# Minibinder design against a Puniceicoccales nucleotidyltransferase domain protein

Target, a polymerase beta nucleotidyltransferase domain-containing protein from Puniceicoccales: MSFPKLSNFFEQQSDVCVAFLFGSRARGEAKASDWDFAVCFNGMPGSRLDDLARLERLRAALASVLSSREDCIDLVDLKRAPLNLCITVAEEGEILKGAETLELFRFYQRAWSLQEEFHFRKVNGL

Starting design, an 81-residue minibinder: MDEEEVIRALLSFFKESGEGNPYPRDYEEAADFFIVVLRKLLKLSDEELDEVMDELSPQLNDKQKRRLKRLIEAVRLERRQ

The two are predicted to dock like this:
Amino acid sequence: MSFPKLSNFFEQQSDVCVAFLFGSRARGEAKASDWDFAVCFNGMPGSRLDDLARLERLRAALASVLSSREDCIDLVDLKRAPLNLCITVAEEGEILKGAETLELFRFYQRAWSLQEEFHFRKVNGL
Amino acid sequence: MDEEEVIRALLSFFKESGEGNPYPRDYEEAADFFIVVLRKLLKLSDEELDEVMDELSPQLNDKQKRRLKRLIEAVRLERRQ
């Protein structure tokens, strides 16, 4: 499945180094109603609140590009996301920006390391 | 800024893109407005933040409620640094 319009959009977002589409639209489900995106921002993380403002700017821009309501756009900051979301994105996400980048490689390393730790604890009864 | 003013600002923010706004929504201005509201939220006590949540929730749909809850939690975490 291909999303060139979304890839072009994210290429214009200089503060975003990695972007994924995930969820029902990445899986190609016929009746998907929501858009699920996951991103990494460039550089050192800002304050939690600054990063939230960056996400809200993206939500508004994506709603415009997709002719959708902001309520139908879900955005995840991968550097702050909970374990289950990171694993979901790593397993089913469609890359929109950042293929072959160091930031993408580091994301996959983190996601797989967290998944291995979870399996280790479950097997050992921890 | 009092609690009522913060509530009105947040309600407007969550509904602005679909509320018949006479401007196109400018994403940079939306982000700037959001930062102003966040700074005002940082000045509210935890009890006042609970009141903001309680007063807004009946006026929001489920998706907006989740966004509000995430926002309030981020404000509380920012205080702890």

The site centres on a target helix that presents Leu49, Leu52, Ala53, Ala60 and Ala61 among the charged Arg48, Glu56, Arg57 and Arg59. Beside it, target Asp34, Glu70 and Asp71 form an acidic patch. The binder meets this surface mainly through its helices 2 and 4. All structures and changes in binding described here are computational predictions, not laboratory measurements. Each design makes one replacement in the current lead, the best binder so far, which at first is the starting design.

1. I35T replaces Ile35 in binder helix 2, which rests against target Ala53. Its predicted effect is to leave binding about as it is, so the lead stands. Thr35 only grazes Ala53, which suggests that close packing here contributes little.

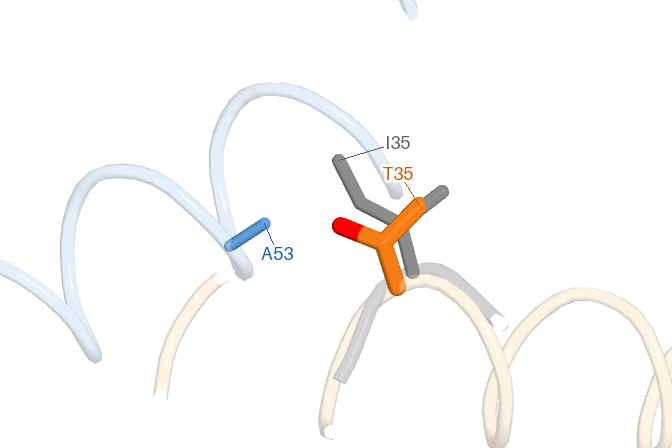
I35T beside target Ala53, with the old side chain in gray, the new one in orange and the target in blue. Only one of the repeated predictions is pictured each time, with dashes for its possible hydrogen bonds; only those that persist from model to model count as bonds in the text.

2. F34L changes Phe34 in helix 2, which lies across target Leu52, Ala53 and Glu56. The expectation is that binding hardly changes, and the replacement is not kept. Leu34 retains only the Glu56 contact, so a smaller hydrophobic side chain can apparently stand in for the ring.

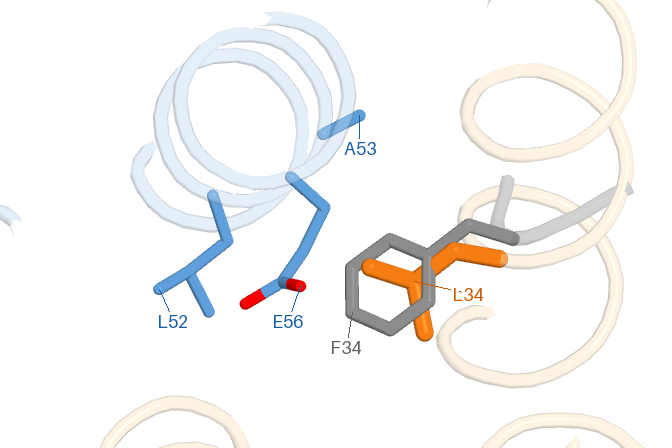
F34L with target Leu52, Ala53 and Glu56.

3. R67P replaces Arg67 in helix 4, which forms salt bridges with target Glu56, Glu70 and Asp71 and lies against the like-charged Arg59. It is predicted to weaken binding and is dropped. The variant cannot be placed on the target with confidence. Proline removes the positive charge and may also distort the helix, and either could be responsible.

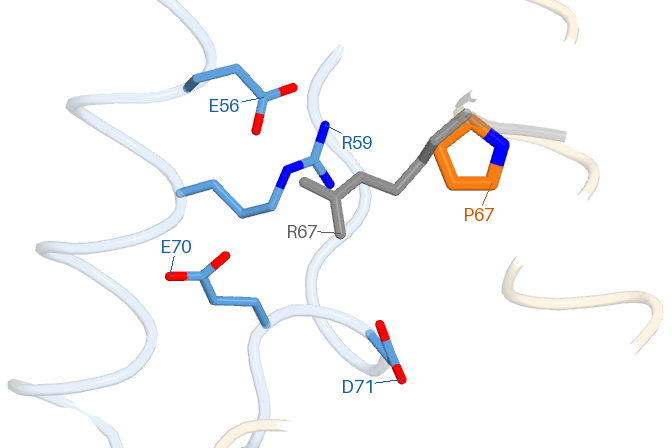
R67P laid onto the lead's pose, with target Glu56, Arg59, Glu70 and Asp71.

4. E28D shortens Glu28 in helix 2, the salt-bridge partner of target Arg57. The variant is expected to bind about as well as the current lead, which stays. Asp28 makes the same salt bridge, so either length of acidic side chain seems to serve.

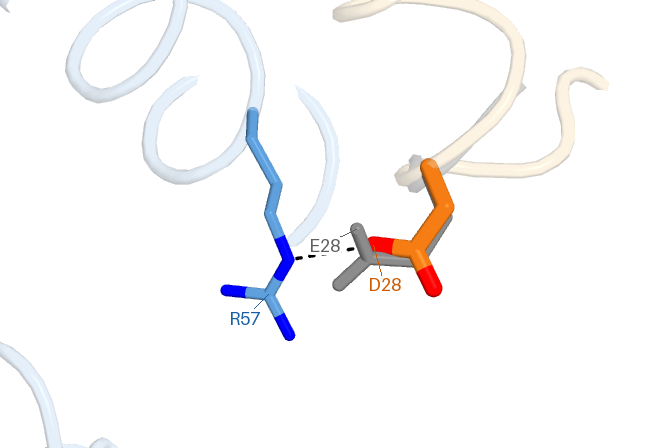
E28D with target Arg57.

5. K63E reverses the charge of Lys63 in helix 4, which pairs with target Asp34 and touches Asp71. Predicted affinity goes down, and Lys63 is retained. No reliable binding pose emerges, but a carboxylate facing two aspartates would plausibly turn attraction into repulsion.

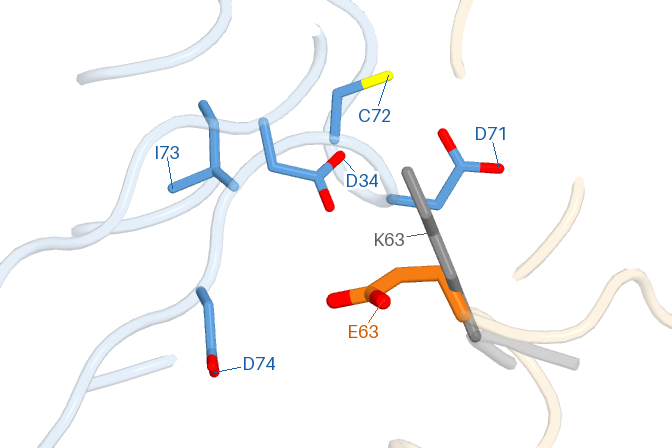
K63E with target Asp34 and the stretch from Asp71 to Asp74.

6. Y27P replaces Tyr27, early in helix 2, which sits against target Arg57, Ala60 and Ala61. With this replacement, the binder is modelled to bind far more strongly and becomes the current lead. Pro27 touches the same residues, so the contacts alone do not explain the gain. Proline is often well suited to the first turn of a helix, and its compact ring may fit the flat alanine surface better than tyrosine does.

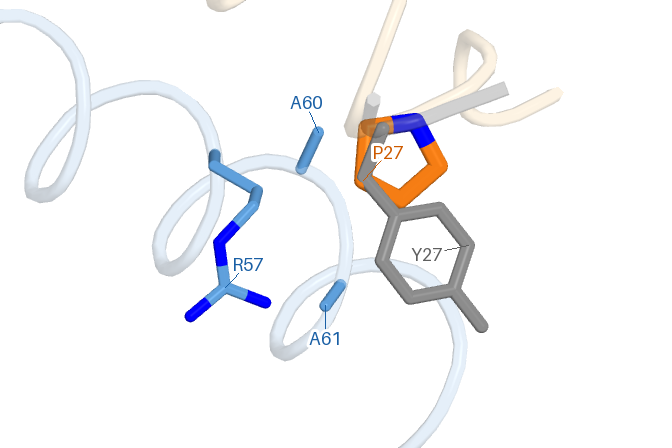
Y27P with target Arg57, Ala60 and Ala61.

7. A74Y enlarges Ala74 in helix 4, which touches target Leu52 in the current lead. The computed effect is weaker binding, so alanine stays. Tyr74 still meets Leu52, and binder Lys63 gains a contact with target Cys72. However, binder Phe34 leaves target Ala53, and binder Arg67 loses its salt bridge to target Asp71. The bulky ring probably shifts how the binder sits.

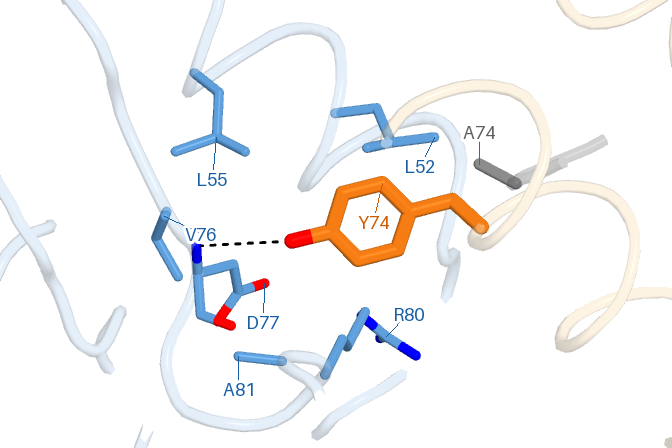
A74Y with target residues including Leu52, Leu55 and Val76.

8. F34E puts an acid in place of Phe34, which still covers target Leu52, Ala53 and Glu56. The prediction is much weaker binding, and the lead is unchanged. The modelled complex is too uncertain to give contacts. Since leucine is tolerated here in design 2, the likely problem is a negative charge placed against nonpolar side chains and next to target Glu56.

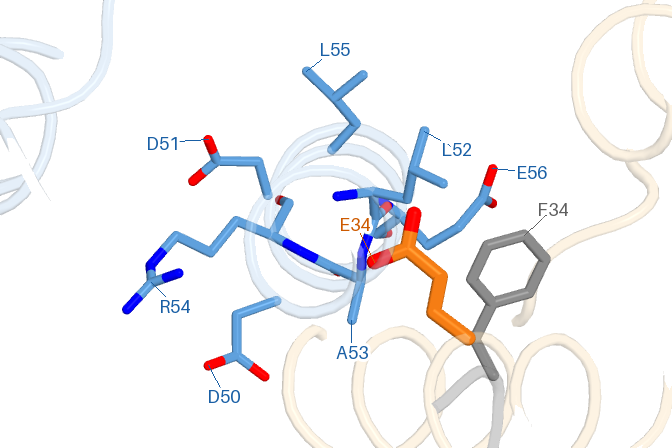
F34E laid onto the lead's pose, with target Asp50 through Glu56.

9. R25L replaces Arg25, in the loop before helix 2, which forms a salt bridge with target Glu70. It is predicted to weaken binding greatly and is discarded. Leu25 only brushes target Ala60 and Glu70. Target Asp71 also loses its hydrogen bond from binder Gln64 and its salt bridge with binder Arg67, suggesting that Arg25 helps hold the binder against the wider acidic patch.

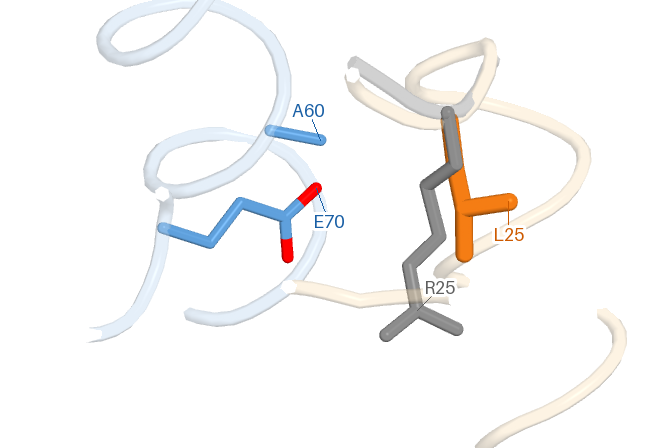
R25L with target Ala60 and Glu70.

10. P22Y alters Pro22, a binder loop residue with no consistent target contact. The variant is expected to roughly match the current lead in binding and is not adopted. Tyr22 finds no steady partner either. Binder Phe34 loses contact with target Ala53, apparently at little cost.

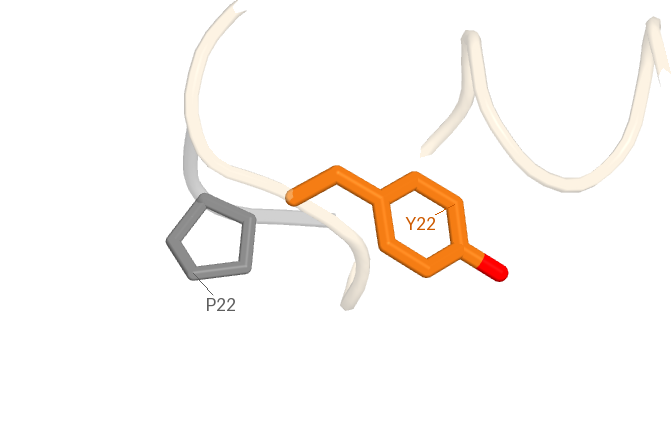
P22Y, with no target residue near enough to draw.

11. E78T replaces Glu78 in helix 4, which only skims target Arg48 in the current lead. Predicted affinity falls, so Glu78 stays. Thr78 forms a hydrogen bond to Arg48, while binder Phe34 again leaves target Ala53. These contacts do not readily explain the decline, though a longer-range attraction between glutamate and Arg48 may have been lost.

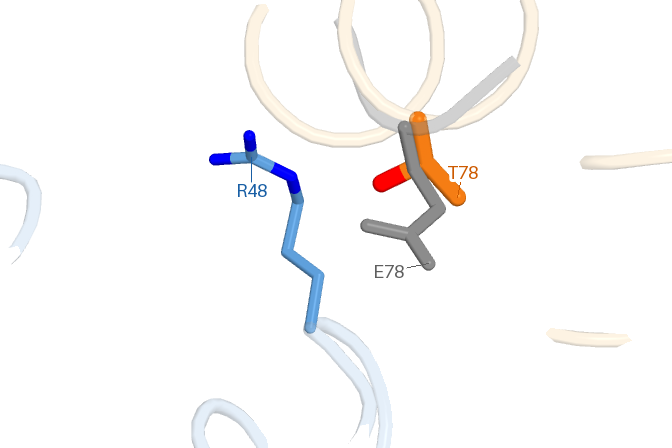
E78T with target Arg48.

12. R67I puts a branched hydrophobic residue in place of Arg67, which now bridges target Glu56 and Asp71 alongside Arg59. Carrying it, the binder is computed to bind far less strongly, and the lead stands. No dependable pose is found. Both isoleucine and proline do poorly here, which points to the lost salt bridges as a shared cause.

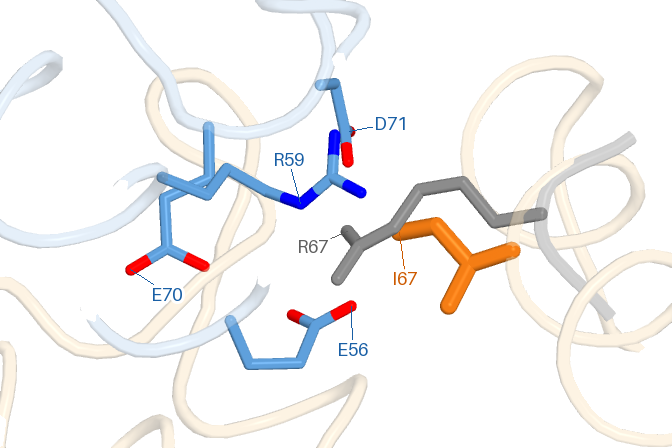
R67I laid onto the lead's pose, with target Glu56, Arg59, Glu70 and Asp71.

13. F34M exchanges the ring of Phe34, lying on target Leu52, Ala53 and Glu56, for a flexible chain. Its predicted effect is to strengthen binding, making Y27P+F34M the current lead. Met34 keeps the Ala53 and Glu56 contacts, and binder Leu71 now meets target Leu52. Methionine may preserve the nonpolar character while letting neighbouring residues settle better than a ring or branched chain allows, although leucine was tried only in the starting design.

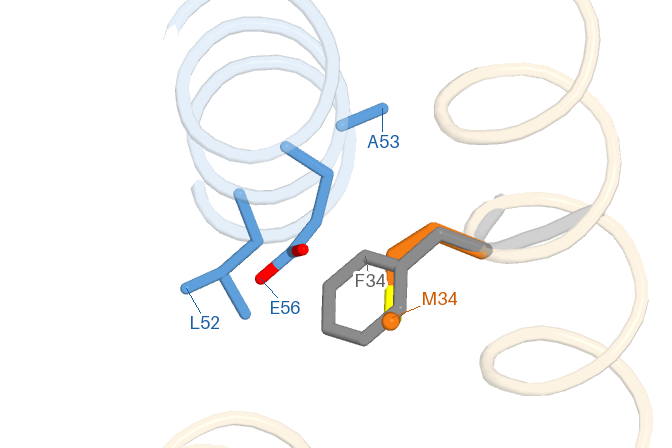
F34M with target Leu52, Ala53 and Glu56.

14. R25L is now made in the Y27P+F34M lead, where Arg25 both lies against target Glu70 and forms a salt bridge with it. The expectation is weaker binding, and arginine is retained. Leu25 touches Glu70 and makes a backbone hydrogen bond to it, but the charge pair is gone. Also lost are the hydrogen bond from binder Ser17 to target Asp71 and the salt bridge from binder Glu28 to target Arg57. The penalty is smaller than in design 9, but both results suggest that positive charge matters here.

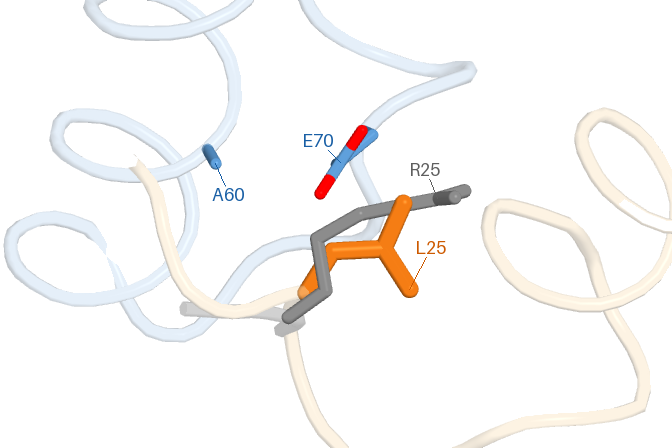
R25L beside target Ala60 and Glu70.

15. A31Q lengthens Ala31 in helix 2, which contacts target Ala53 and Arg57. It is predicted to strengthen binding, and Y27P+A31Q+F34M becomes the current lead. Gln31 touches the same residues, while binder Glu28 loses both its packing and its salt bridge with Arg57. Glutamine may cover more of this surface and take over as a polar neighbour for the arginine.

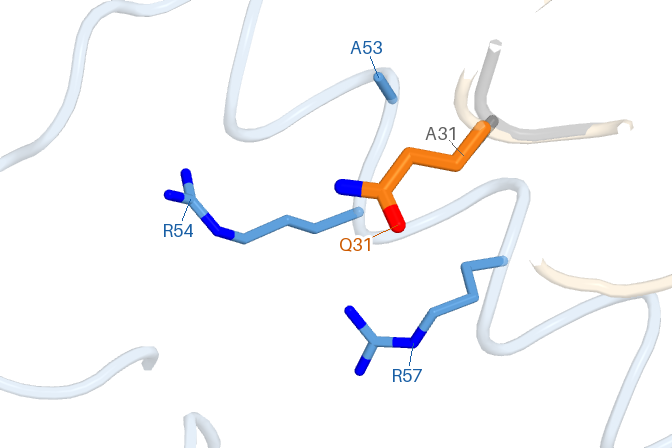
A31Q with target Ala53, Arg54 and Arg57.

16. V36S replaces Val36 in helix 2, which has no lasting contact with the target. The variant is expected to bind about as well as the current lead and is not carried forward. Ser36 also stays out of the interface. Binder Gln31 gains a hydrogen bond to target Arg57, with no evident benefit.

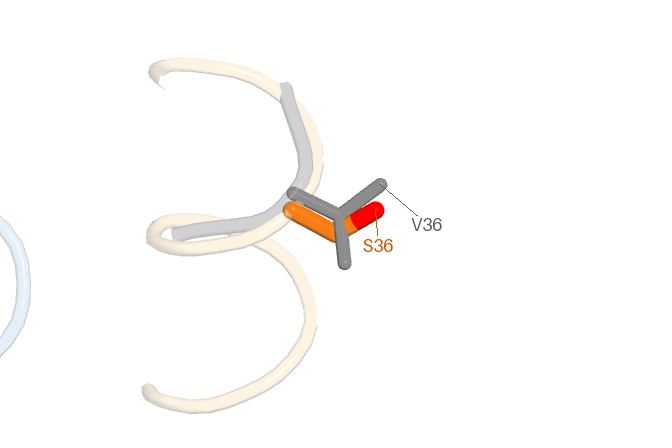
V36S, with no target residue near enough to draw.

The best design overall is Y27P+A31Q+F34M, from design 15. Its interface is modelled with confidence, and it is predicted to bind far better than the starting design.

Final sequence: MDEEEVIRALLSFFKESGEGNPYPRDPEEAQDFMIVVLRKLLKLSDEELDEVMDELSPQLNDKQKRRLKRLIEAVRLERRQ

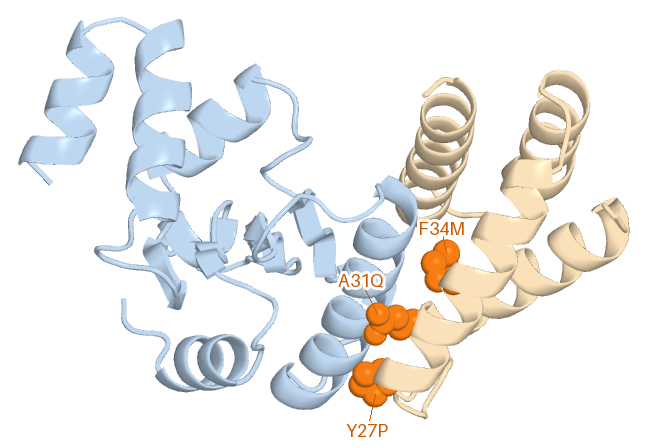
The final complex, with the target in pale blue, the binder in pale orange and the side chains changed by Y27P+A31Q+F34M as orange spheres.

Along the target helix, the predictions favor a compact proline at binder position 27, over target Arg57, Ala60 and Ala61. They also favor glutamine at 31, against target Ala53 and Arg57, and a flexible, nonpolar methionine at 34. Binder Leu38, Leu42 and Leu71 cover target Leu49 and Leu52, though none of them is tested by replacement. Nearby, position 74 does better with a small alanine than with tyrosine.

Opposite the target's acidic residues, the predictions favor positive charge: binder Arg25 for target Glu70, Lys63 for target Asp34, and Arg67 for target Glu56 and Asp71. They argue against removing or reversing those charges, placing an acid at 34, adding a large ring at 74 or trading Glu78 for threonine. The replacements tried at binder positions 22, 28, 35 and 36 make little predicted difference.